Biochemist: What surface of the target does this nanobody cover?

Structural biologist: A helix, the loop before it and neighboring strands of a YCII-related domain-containing protein from Microbacteriaceae. All structures and binding outcomes here are computed, not measured.

Biochemist: These are the sequences, numbered sequentially rather than by an antibody scheme.

Target: MKVMLMMWSDGSYAGGGSAEDYAAWADYGASLRDDGIFVASGQFAEAGGGVSITTDPSTPDGPAGTTPARAGLVGYYLLDCSSHDEAVRAARRAPLYGSVEVRELAKY

Starting nanobody: EVKLVESGGGLVQPGGSLRLSCAASGSSFSIKAMGWYRQTPGKQRDLVADITSDGDTNYGDSVKGRFTISRDNTKNTVYLQMNSLKPEDTAVYYCYGAVGPFEAYWGQGTQVTVSS

Folding the sequences together gives this model.
Amino acid sequence: MKVMLMMWSDGSYAGGGSAEDYAAWADYGASLRDDGIFVASGQFAEAGGGVSITTDPSTPDGPAGTTPARAGLVGYYLLDCSSHDEAVRAARRAPLYGSVEVRELAKY
Amino acid sequence: EVKLVESGGGLVQPGGSLRLSCAASGSSFSIKAMGWYRQTPGKQRDLVADITSDGDTNYGDSVKGRFTISRDNTKNTVYLQMNSLKPEDTAVYYCYGAVGPFEAYWGQGTQVTVSS
Repeated sequence: MKVMLMMWSDGSYAGGGSAEDYAAWADYGASLRDDGIFVASGQFAEAGGGVSITTDPSTPDGPAGTTPARAGLVGYYLLDCSSHDEAVRAARRAPLYGSVEVRELAKY
Repeated sequence: EVKLVESGGGLVQPGGSLRLSCAASGSSFSIKAMGWYRQTPGKQRDLVADITSDGDTNYGDSVKGRFTISRDNTKNTVYLQMNSLKPEDTAVYYCYGAVGPFEAYWGQGTQVTVSS
């Protein structure tokens, strides 16, 4: 099953940059690969934050609504897990101060 | 995905010198921090040195004054000049590269052996 882990920082993170923080995240990625569940990951750019664009297919040429994206989403991991429990265990071991949102991708 | 390729390890006599390098590939942007840890079997890994894209350096106490870290941001490559090598420097040296605080990678490791 494909699972998206969305990494929500609680803002108490020191901003990262210590060698210990980098080692912890390198270990996390390596552990996911060693378990054979890693598919992809990324870190979102912090500067400027994200945007949220409101769309309306019935008026595609109309003004798009633009607002700041919800703060705190710092990165993601895409996994291929054998079970929901495996995905939760993988989320639980992330070295994040904050929360990990676990979302299963639909199969159609 | 970022891949780190280490080179420059080997066998050297005590008092000798060695230069390690580590190149990051698979990224079109500068790596925020790069550096080296080392590990001997059965022990925790130790920080050797790291350097940020701004040029800020950090050294482990046991290597300070003997090792020099540098980087070429245009090549996403870090270098470790190791002078006055001692038998206790014998270890596997792992490069790491951090895209940012939440995405970092290990290299495969390169063996450094300091022995007569």

What does proline in place of Ala33, in CDR1, do?

Structural biologist: Predicted binding is reduced. Alanine rests against the target's Tyr22, and the variant has no reliable placement. Proline may strain the backbone here.

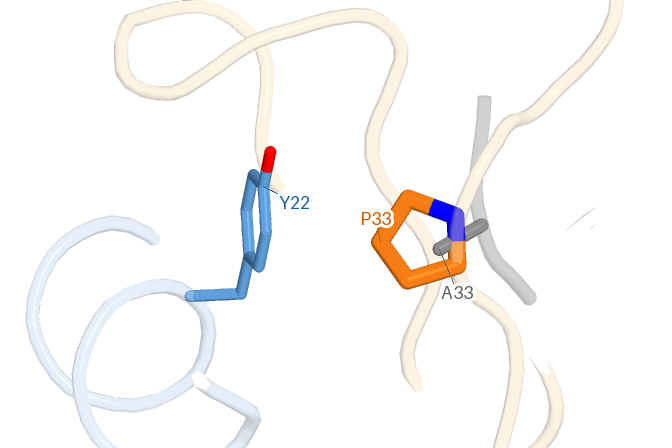
Proline in place of Ala33 near Tyr22, with the old side chain gray, the new one orange and target residues blue. Here and below, any dashes link polar atoms that lie close in one sampled model; only those that persist from model to model count as bonds in the text.

Biochemist: And glutamate in place of Ala33, with tryptophan for Phe102 and glycine for Ala104 in CDR3?

Structural biologist: A large predicted loss. The original residues make nonpolar contacts with the target's Tyr22, Trp25 and Ala26. The variant's position is uncertain, so no single substitution can be blamed.

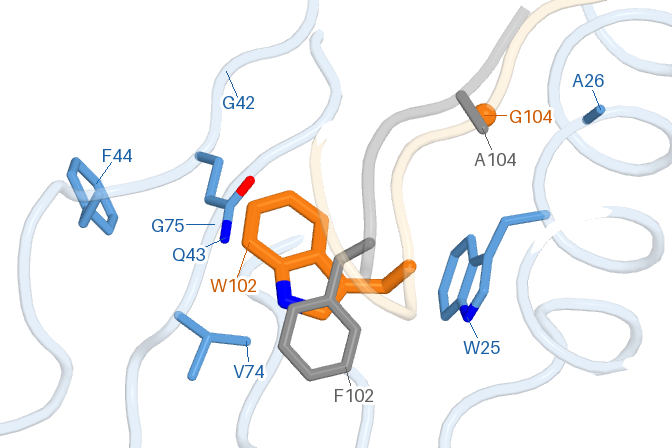
Tryptophan in place of Phe102 and glycine in place of Ala104, near target Trp25, Ala26 and Gln43.

Biochemist: Alanine in place of Lys32 in CDR1, glycine for Ala33, and lysine for Tyr96 in CDR3?

Structural biologist: Predicted affinity is much lower, again without a dependable pose. Lys32 only grazes the target, but Ala33 and Tyr96 meet its Tyr22, and glycine and lysine may cover that ring poorly.

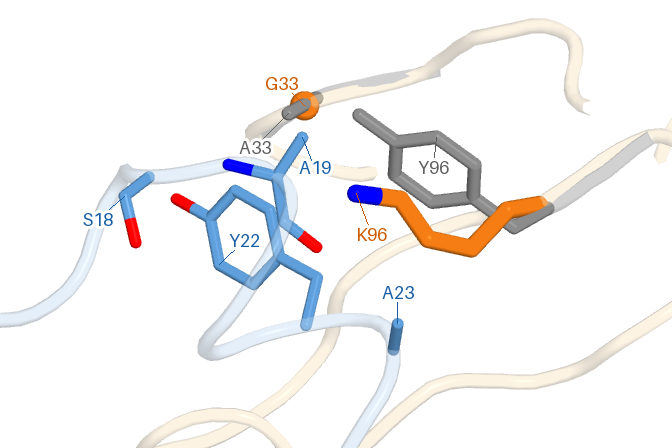
Lysine in place of Tyr96 and glycine in place of Ala33, overlaid on the earlier pose near target Tyr22.

Biochemist: Just arginine in place of Lys32?

Structural biologist: A large predicted gain, making this the running best. Arginine lies against the target's Tyr22 and forms a salt bridge with its Glu46; the flat, charged guanidinium plausibly suits both. The nanobody shifts, losing Glu1's bridge to target Arg33, while framework Arg45 gains one to target Asp34.

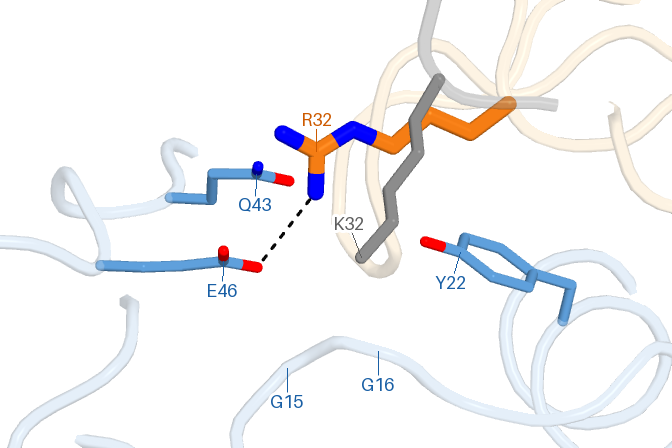
Arginine in place of Lys32, near target Tyr22 and Glu46.

Biochemist: On that design, phenylalanine in place of Tyr96?

Structural biologist: Predicted binding is sharply reduced. Tyrosine hydrogen-bonds to the target's Ala23 backbone. Phenylalanine lacks the hydroxyl and meets target Ala19 and Tyr22 instead, as several starting contacts return. The hydroxyl probably holds the shifted pose.

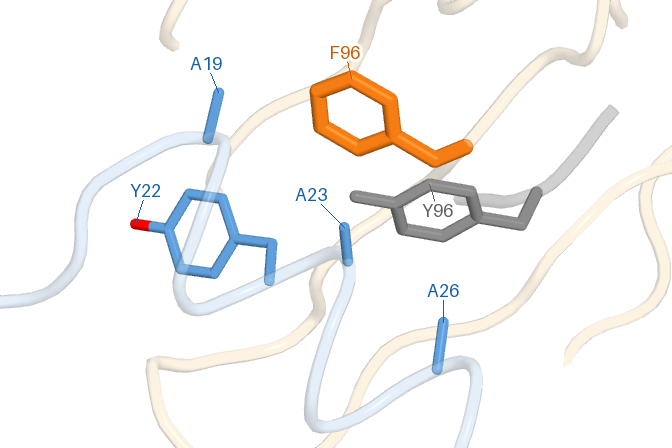
Phenylalanine in place of Tyr96, near target Ala19, Tyr22 and Ala23.

Biochemist: In CDR3, phenylalanine in place of Pro101 and valine in place of Phe102?

Structural biologist: Predicted binding is improved, and both carry forward. The ring at 101 keeps proline's contacts with target Tyr22 and Trp25 and adds Tyr13, Gly17 and Asp21, likely suiting this aromatic patch. Valine gives up target Met7 and Val74 but retains the backbone hydrogen bond to Ser41.

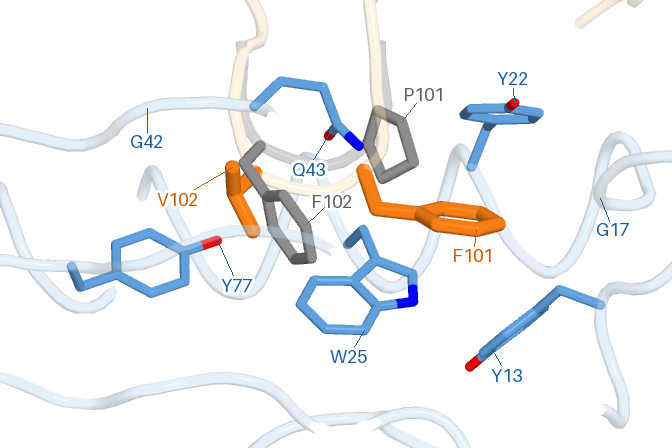
Phenylalanine in place of Pro101 and valine in place of Phe102, near target Tyr13, Tyr22, Trp25 and Tyr77.

Biochemist: Further CDR3 substitutions: serine in place of Gly100, leucine for Glu103 and threonine for Ala104?

Structural biologist: Together they are expected to enhance affinity, and they join the running best. Serine hydrogen-bonds to the target's Gln43, which glycine only brushes. Leucine and threonine keep their predecessors' contacts with target Gln43 and Ala26. The new bond may help, but the credit is shared.

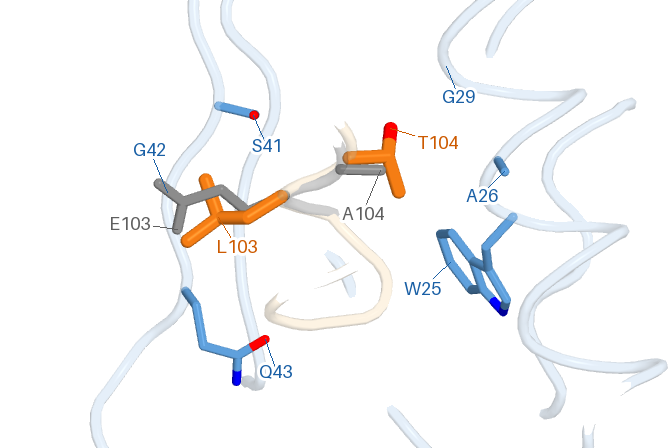
Leucine in place of Glu103 and threonine in place of Ala104, near target Ala26 and Gln43.

Biochemist: Threonine in place of Leu103?

Structural biologist: Predicted affinity is lower. Threonine seems too short to lean on the target's Gln43 as leucine does. The salt bridges from Arg32 to target Glu46 and from Arg45 to target Asp27 also disappear.

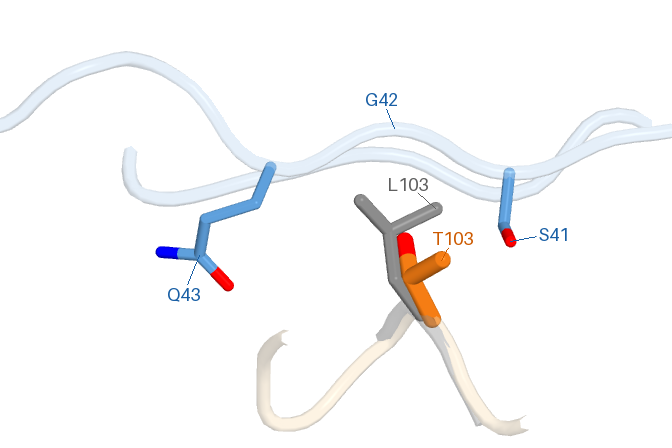
Threonine in place of Leu103, near target Ser41, Gly42 and Gln43.

Biochemist: Glutamate in place of both Leu103 and Asp56, the latter in CDR2?

Structural biologist: That is expected to reduce affinity greatly. Glu56 retains aspartate's bond to the target's Ala19 backbone, but Glu103 trades target Gln43 for Gly42, and the same salt bridges go. Added negative charge may be unwelcome on this acidic target.

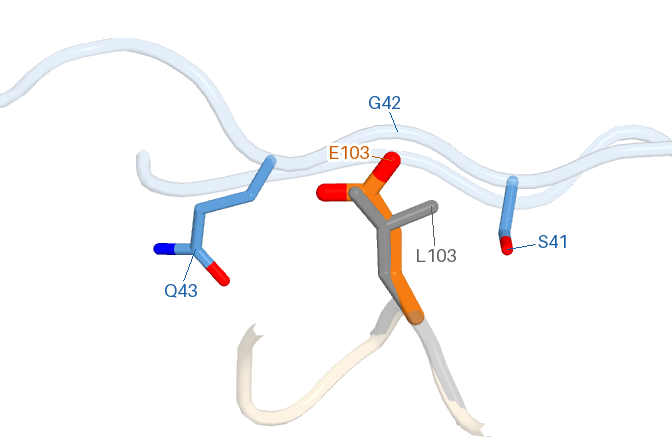
Glutamate in place of Leu103, near target Gly42 and Gln43.

Biochemist: Serine in place of Phe29 in CDR1, phenylalanine for Val102 and glutamate for Leu103?

Structural biologist: A predicted loss. Neither residue at 29 steadily contacts the target. Phe102 reaches more surface, but Glu103 only skims target Gln43 and those bridges break again. Losing leucine is a plausible cause, though not isolated here.

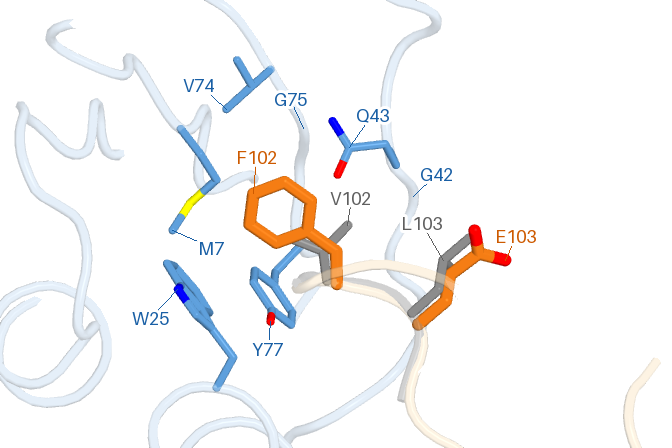
Phenylalanine in place of Val102 and glutamate in place of Leu103, near target Met7, Trp25 and Gln43.

Biochemist: Histidine in place of Val102?

Structural biologist: Predicted binding is reduced. Histidine reaches the target's Met7, Trp25 and Val74 and adds a hydrogen bond to Tyr77, which perhaps fails to repay burying a polar ring in a greasy pocket.

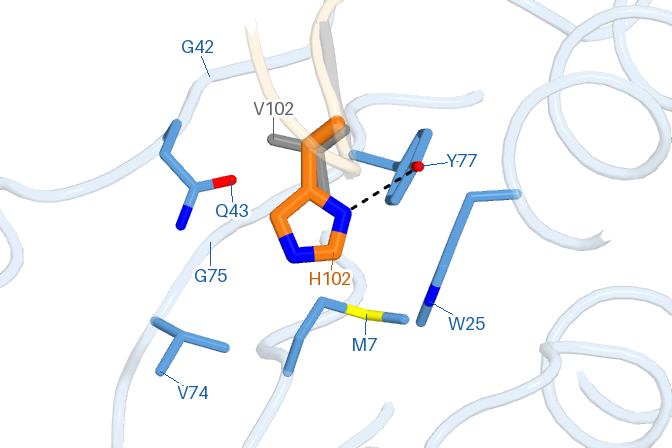
Histidine in place of Val102, near target Met7, Trp25 and Tyr77.

Biochemist: Proline back in place of Phe101?

Structural biologist: Predicted affinity drops. Proline keeps the target's Tyr22 and Trp25 but loses Tyr13, Gly17 and Asp21, and Arg45 loses its salt bridges. This suggests that Phe101 contributed to the earlier paired gain.

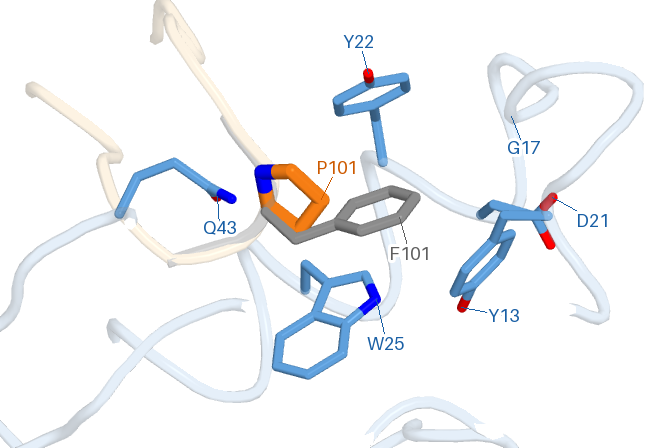
Proline in place of Phe101, near target Tyr13, Tyr22 and Trp25.

Biochemist: Phenylalanine in place of Val102, by itself?

Structural biologist: Predicted binding is essentially unchanged, so valine stays. The ring adds target Met7, Trp25 and Val74, while Leu103 loses target Gln43. Either hydrophobic side chain apparently serves.

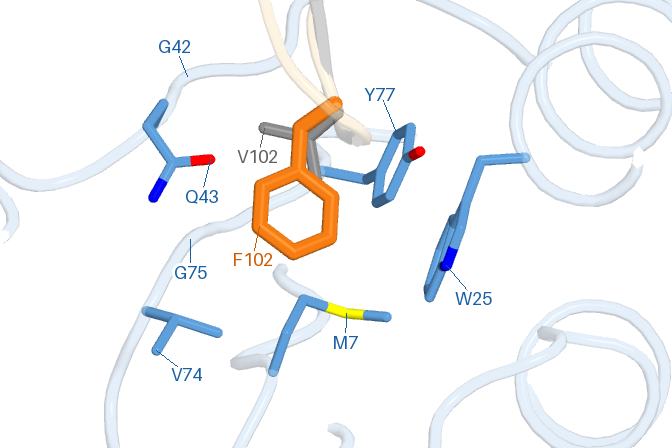
Phenylalanine in place of Val102, near target Met7, Trp25 and Val74.

Biochemist: Proline in place of Val102, with glutamine for Leu103?

Structural biologist: A large predicted loss. Proline has no amide hydrogen, and valine's backbone bond to target Ser41 gives way to one with Tyr77. Glutamine bonds to target Ser41 and Gln43, but Tyr96 loses its bond to target Ala23. The pair may unsettle the loop.

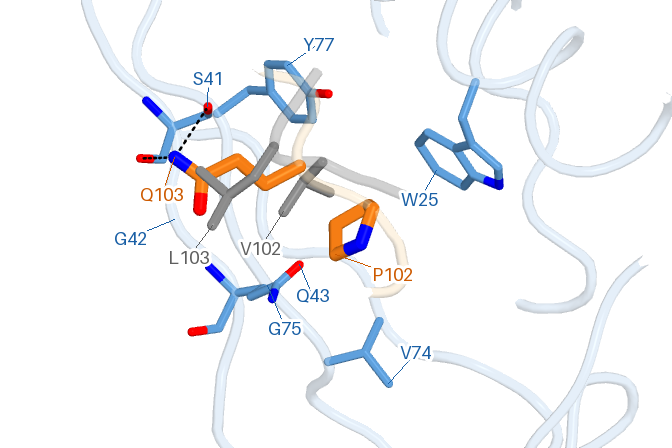
Proline in place of Val102 and glutamine in place of Leu103, near target Ser41, Gln43 and Tyr77.

Biochemist: In CDR2, tyrosine in place of Asp50 and phenylalanine for Asn58?

Structural biologist: Predicted affinity is far lower. Both original residues touch the target's Ala19 and neither ring does. Hydrogen bonds from position 50 and framework Tyr37 to the target's Ala23 backbone vanish, perhaps because the rings crowd the helix.

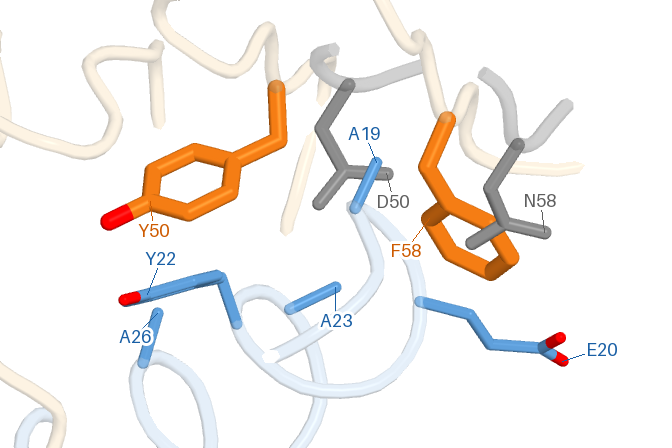
Tyrosine in place of Asp50 and phenylalanine in place of Asn58, near target Ala19, Glu20 and Ala23.

Biochemist: Threonine in place of Ala33 and leucine in place of Phe101?

Structural biologist: Predicted binding is greatly reduced. Threonine nearly loses the target's Tyr22, while leucine keeps most of the ring's contacts except Gly17. The pose shifts and Arg32's salt bridge breaks. Either substitution could be responsible.

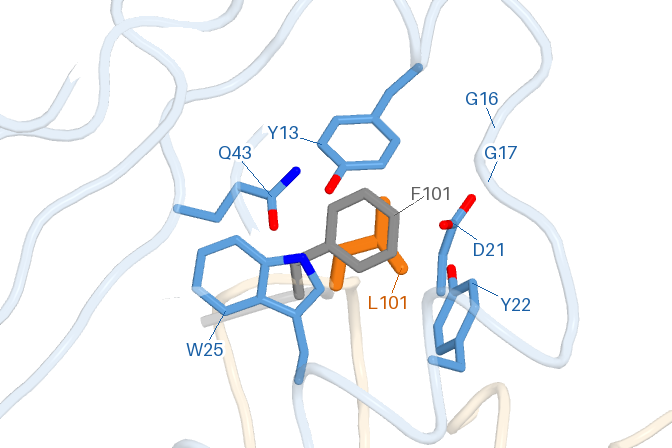
Leucine in place of Phe101, near target Tyr13, Gly17 and Tyr22.

Biochemist: Histidine in place of Asp50 and asparagine for Thr52, both in CDR2?

Structural biologist: The predicted loss is large. Histidine lacks aspartate's bond to the target's Ala23 backbone, and asparagine lacks threonine's contact with target Tyr22. Bulk at 50 may again fit poorly, though it never changes alone.

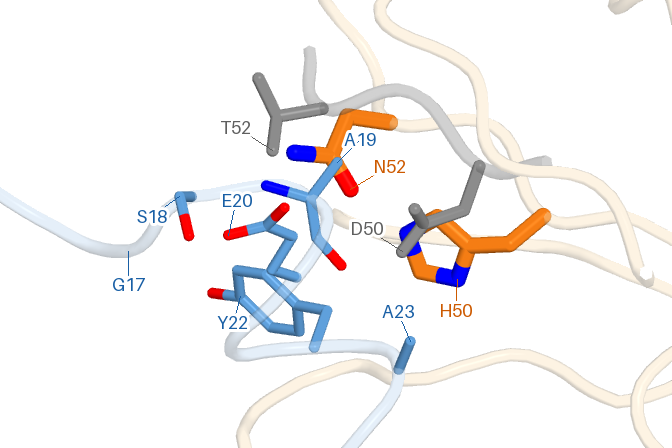
Histidine in place of Asp50 and asparagine in place of Thr52, near target Ala19, Tyr22 and Ala23.

Biochemist: Which design is best overall?

Structural biologist: The one with Arg32, Ser100, Phe101, Val102, Leu103 and Thr104. Its predicted affinity is much higher than at the start, and its interface is confidently modelled.

Final nanobody: EVKLVESGGGLVQPGGSLRLSCAASGSSFSIRAMGWYRQTPGKQRDLVADITSDGDTNYGDSVKGRFTISRDNTKNTVYLQMNSLKPEDTAVYYCYGAVSFVLTYWGQGTQVTVSS

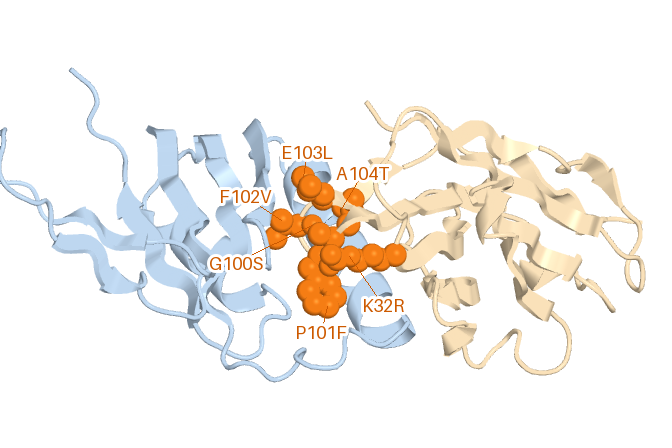
The final complex, with the target pale blue, the nanobody pale orange and side chains that differ from the start as orange spheres.

Biochemist: So what does this target want from a binder?

Structural biologist: Along the helix, the predictions favor arginine at 32 to reach target Tyr22 and Glu46, tyrosine at 96 to bond with the Ala23 backbone, and phenylalanine at 101 among Tyr13, Tyr22 and Trp25. Framework Arg45 pairs with target Asp27 and Asp34. At the strands, they favor valine or phenylalanine at 102, bonded through its backbone to target Ser41, with leucine at 103 and possibly serine at 100 against Gln43.

They disfavor proline at 33 or 101, phenylalanine at 96, histidine at 102 and threonine at 103. Evidence from combined substitutions also argues for keeping Ala33 and compact CDR2 residues, and against glutamate at 103 or proline at 102.